# Side chains of a minibinder against a phage tail assembly chaperone

The target is a phage tail assembly chaperone from Pseudomonas. The site is an almost entirely helical surface, where nonpolar patches lie among charged side chains.

Target sequence: MPKISIQQKPTFKQDVEIPQVGGPAVKVPFTFNFLTRDQIAEFVDDEMNHGRELADVIRDGDATVKDLTARSVEFQVKQLKQIIAGWGFDDELNDENIRALVCSAANVPDTIVAAYKNAYQGARQGN

Starting design, a 63-residue minibinder that meets the site with two helices: SEEAMRVLQEIVEARDETLREVEEEGDPEERERKRAAAEYFFGKVLQALIDALALQEALERSQ

All structures here are modeled, and every verdict on binding is a prediction drawn from those models rather than a measurement. Each mutant is compared with its parent, the best design up to that point.

## Along the binder's second helix

Up, down or flat: where does binding go after E3→D and F41→L?

Flat, by prediction. Position 3, on the first helix, only grazes target M48 with either acid. On the second helix, F41 rests against target L54, L68 and T69, whereas leucine meets target I58. One nonpolar contact may compensate for the others, and the parent stays.

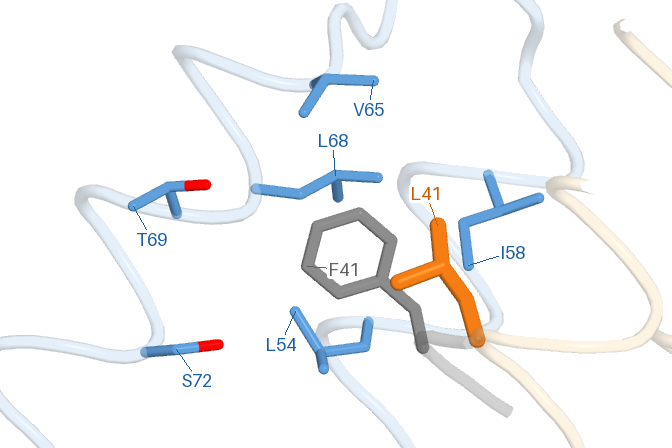
F41→L near target L54, I58, V65, L68, T69 and S72, with the old side chain gray, the new one orange and target residues blue. The close-ups each come from a single predicted structure, whose polar contacts are dashed; the text counts only contacts that most of the models share.

Could D51→N weaken the interaction with the target?

Unlikely; predicted binding stays similar. Aspartate and asparagine both lie against target K117, which suggests that the negative charge adds little here. D51 remains.

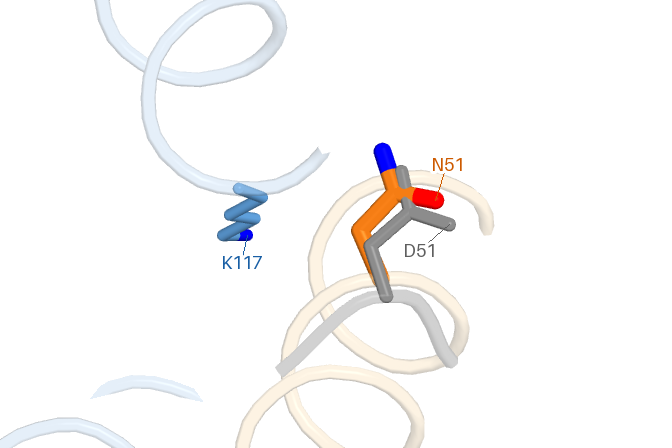
D51→N beside target K117.

Is there any binding benefit from A52→S with L53→F?

Yes, a predicted benefit, and both mutations carry forward. A52 touches target F43, while serine sits against target V44 and hydrogen-bonds to E47 and K117. L53 hardly reaches target V44, but phenylalanine covers both V44 and M48. A hydroxyl suits charged neighbors and a ring suits a nonpolar patch, so either or both could account for the gain.

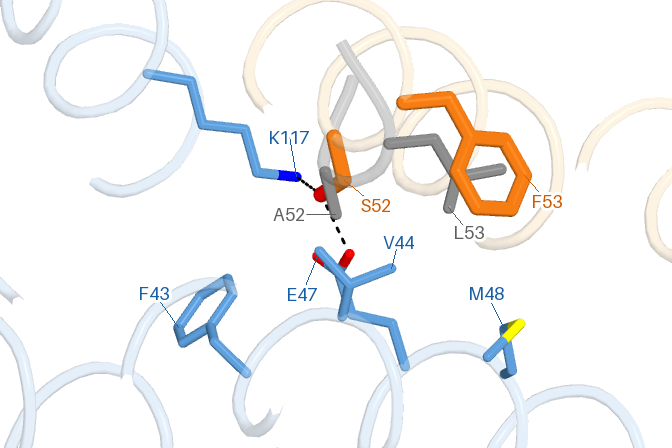
A52→S and L53→F with target F43, V44, E47, M48 and K117.

## Facing the target helix from E47 to R59

If E21→K were adopted, would it be worth keeping?

Yes, modeled binding improves, and K21 joins the parent. On the first helix, glutamate has no lasting contact with the target, and lysine only brushes target R59, another positive residue. These contacts do not explain the gain.

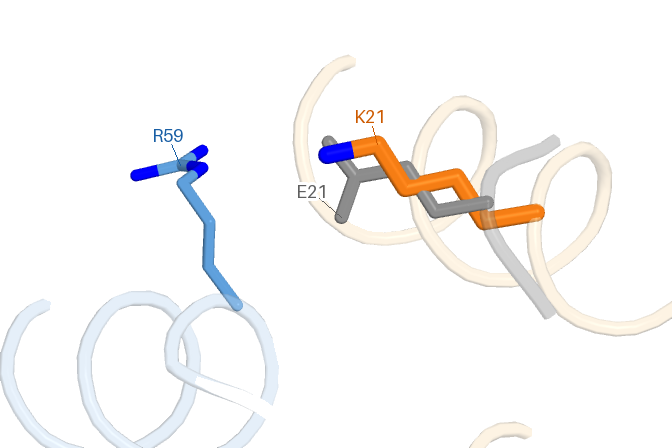
E21→K near target R59.

Does F42→R improve binding to the target?

No, it is predicted to make binding far worse. From the second helix, F42 lies across target L54, A55 and I58, while arginine finds no stable partner. New contacts from binder K21 and Y40 do not make up the loss. The patch probably needs a well-fitting nonpolar side chain, and F42 stays.

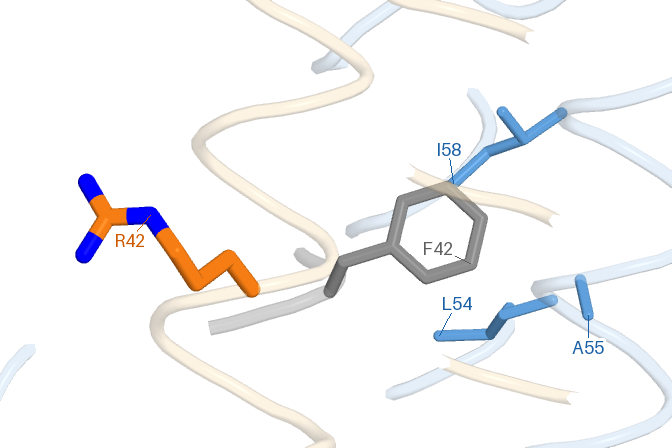
F42→R opposite target L54, A55 and I58.

Is binding up, down or flat after L49→V?

Flat, in the model. Leucine on the second helix touches target E47 and M48, and the shorter valine keeps only M48. Added contacts from binder V7, I11 and A14 may offset the difference. The parent keeps L49.

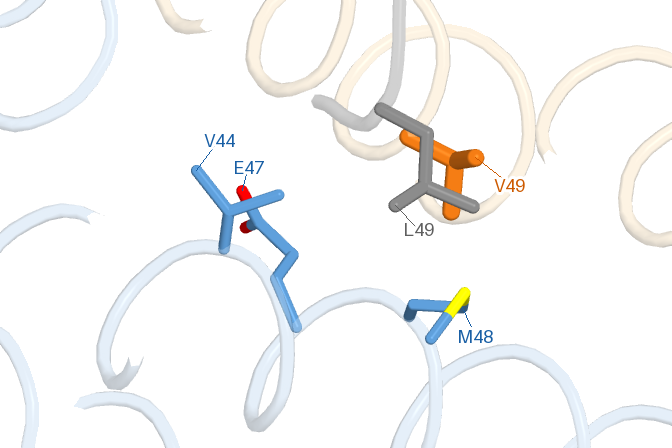
L49→V with target V44, E47 and M48.

Could I11→N together with F42→S weaken the interaction?

Yes, the pair is expected to weaken it greatly and is set aside. I11 on the first helix lies against target G51, and F42 against target L54, A55 and I58. Neither polar replacement holds a contact. Lost nonpolar packing is the likely cause, though each mutation's share is unknown.

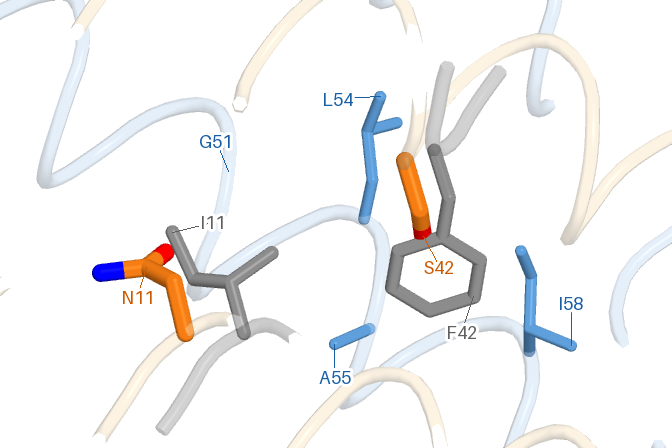
I11→N and F42→S with target G51, L54, A55 and I58.

Any binding benefit from V45→I?

Yes, a benefit is predicted, and I45 enters the parent. Both side chains reach from the second helix to target G51 and L54. Glycine has no side chain, so isoleucine's extra carbon may fill spare room above it. Binder V7 also gains contact with target R52, and binder I11 with target A55, although binder E10 comes near the like-charged target D56.

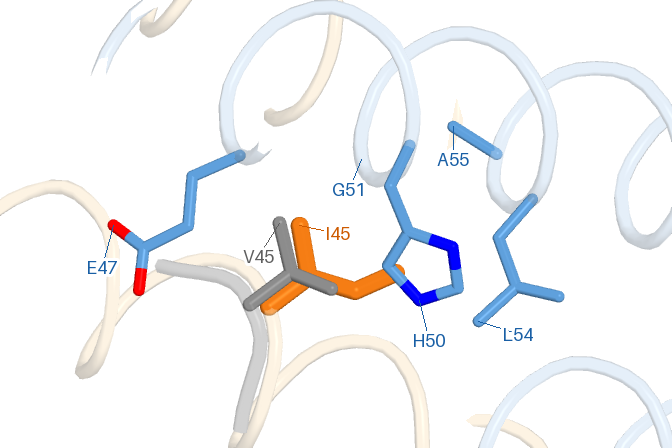
V45→I among target E47, H50, G51, L54 and A55.

## Binder positions 14 and 52

If A14→V and S52→A were adopted, would they be worth keeping?

No, computed binding declines sharply. A14 on the first helix touches target R59, and valine adds target A55. Alanine at binder position 52 still meets target E47, but lacks the hydroxyl that bonds to E47 and K117. Losing those bonds plausibly hurts, though the bulkier valine may contribute too.

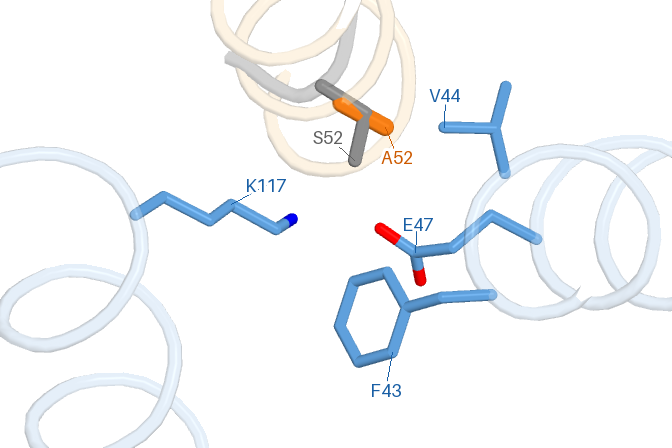
S52→A with target F43, V44, E47 and K117.

Does A14→N improve binding?

No, predicted binding is worse, so A14 stays. Asparagine keeps alanine's contact with target R59, adds target A55, and hydrogen-bonds to target D56 and R59. The contacts alone do not explain the decline. Fitting a larger side chain here and stripping away its water may cost more than the new bonds repay.

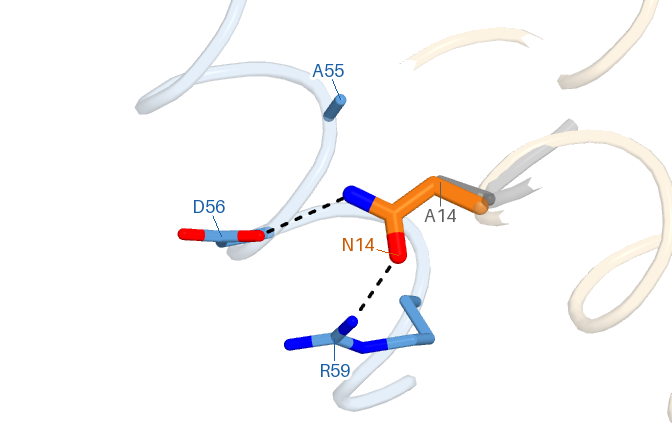
A14→N beside target A55, D56 and R59.

Up, down or flat: how does binding fare with E39→A and S52→K?

Far down, by prediction, and neither is kept. Position 39 on the second helix makes no consistent target contact in either form. K52 lies against target F43 and forms a salt bridge with E47, but both serine's hydrogen bond to target K117 and the one from the binder's A48 backbone disappear. A long, positive side chain may crowd or repel that target lysine.

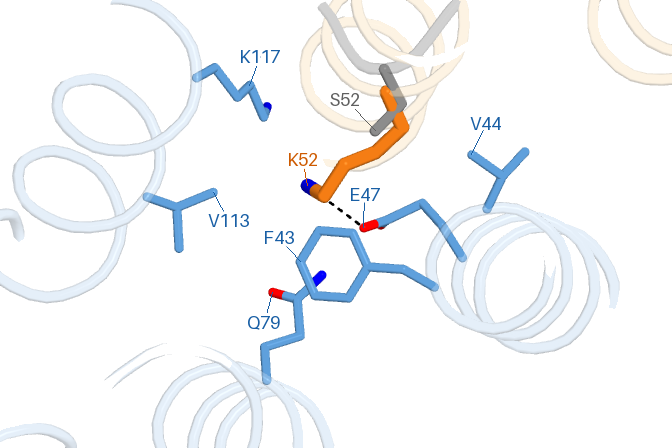
S52→K among target F43, V44, E47, Q79, V113 and K117.

## Around target R52, A55 and R59

Could E10→Q weaken the interaction with the target?

Yes, the model has it weakening a great deal. E10 on the first helix forms a salt bridge with target R52, which glutamine scarcely touches. Binder V7, I11 and A14 also lose contacts, while others appear. The salt bridge apparently outweighs any repulsion from target D56, and E10 is retained.

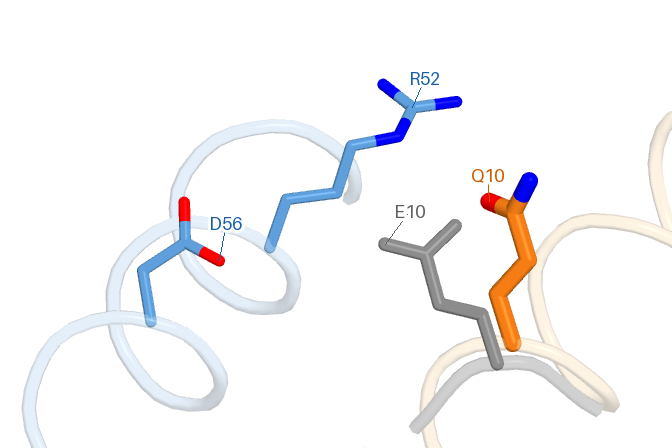
E10→Q with target R52 and D56.

Does any binding benefit come from A14→D with F42→W?

None; the pair is a large predicted liability and is dropped. Aspartate turns alanine's contact with target R59 into a salt bridge. Tryptophan keeps phenylalanine's contact with target A55 but loses I58, which binder T18 and A38 now touch. Either replacement may be too large for its place, and this mutant cannot tell the effects apart.

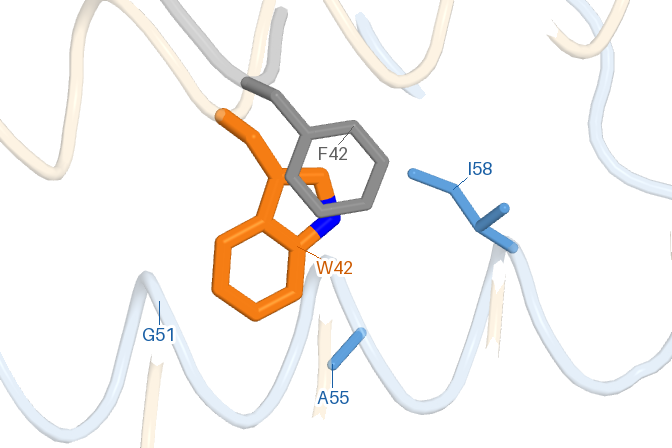
F42→W opposite target G51, A55 and I58.

If I11→M were adopted, would it be worth keeping?

No, predicted binding falls steeply. In this parent, I11 rests on target A55, while methionine spreads over target G51, R52 and A55. Meanwhile binder A14 loses target R59, and binder F41 loses target I58. The longer, more flexible chain may gain its contacts at the expense of the surrounding fit.

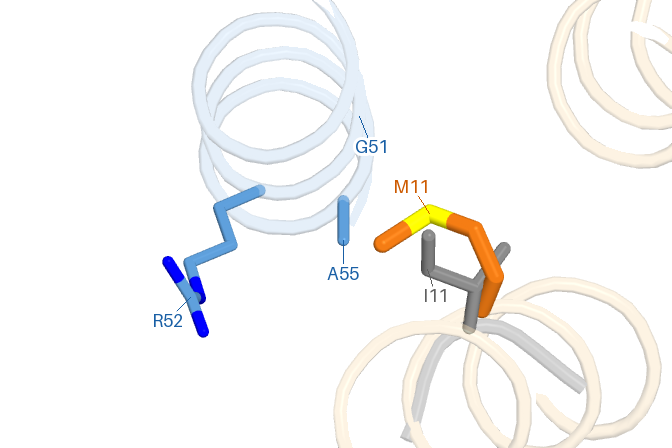
I11→M with target G51, R52 and A55.

## Toward the binder's C-terminus

Does Q63→W improve binding to the target?

No, it is predicted to be roughly neutral, and Q63 stays. This terminal loop residue touches target R37. Tryptophan reaches target R124 as well, but binder A58 parts from target Q121, so the changes may cancel.

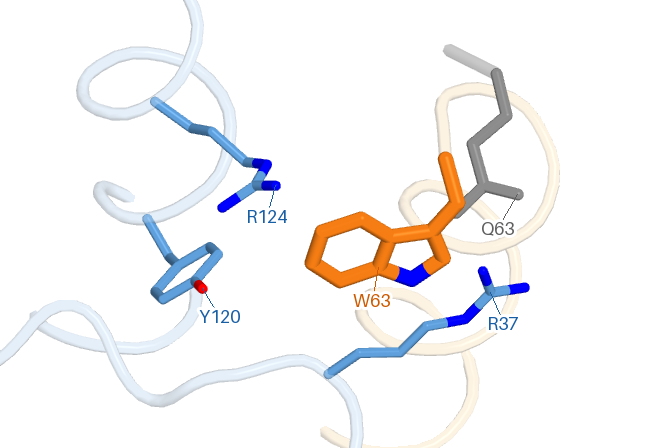
Q63→W near target R37, Y120 and R124.

Is binding up, down or flat after F42→K and L55→A?

Down by a wide margin in the model, so the parent stands. Lysine gives up phenylalanine's hold on target A55 and I58. Late in the second helix, L55 leans on target Y120, whereas alanine merely skims target Q121. The binder also shifts on the target. Both mutations remove nonpolar packing, and the cost of L55→A alone is unknown.

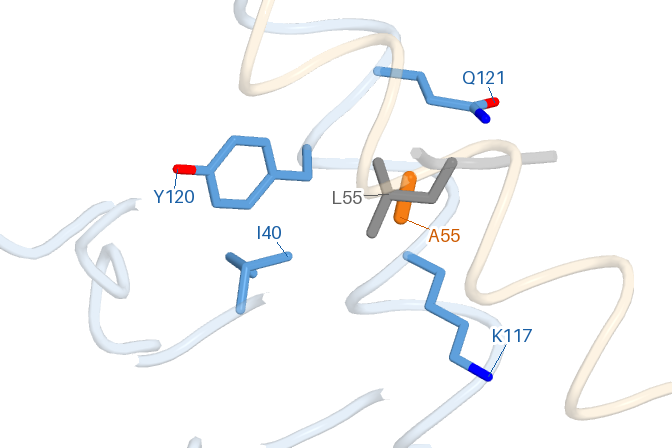
L55→A with target I40, K117, Y120 and Q121.

## The whole interface

The best design carries E21→K, V45→I, A52→S and L53→F, and is predicted to bind far better than the start, with a confidently modeled interface.

Its sequence: SEEAMRVLQEIVEARDETLRKVEEEGDPEERERKRAAAEYFFGKILQALIDSFALQEALERSQ

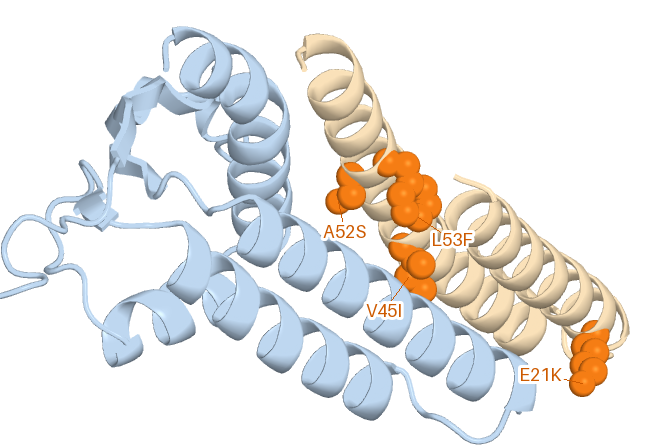
The final complex, with the target pale blue, the binder pale orange and the side chains that differ from the start as orange spheres.

What does this target want from a binder?

The predictions favor closely fitted nonpolar side chains against target G51, L54, A55 and I58: phenylalanine at binder position 42 and isoleucine at 11 and 45. Beside them, they favor a negative charge at binder position 10 to pair with target R52, and a small alanine at binder position 14. Lysine is preferred to glutamate at 21, for no clear structural reason.

Farther along, binder S52 and F53 are favored as a pair, offering a small hydroxyl to target E47 and K117 and a ring to target V44 and M48. The mutations tried at binder positions 3, 41, 49, 51 and 63 make little predicted difference.

The models argue against a charged or polar residue at binder position 42, against neutralizing E10, and against methionine at 11. Every mutant that enlarges A14 or replaces S52 also fares worse, though most carry a second mutation. Extra contacts alone are a poor guide, since several mutants gain hydrogen bonds or salt bridges and still lose predicted binding.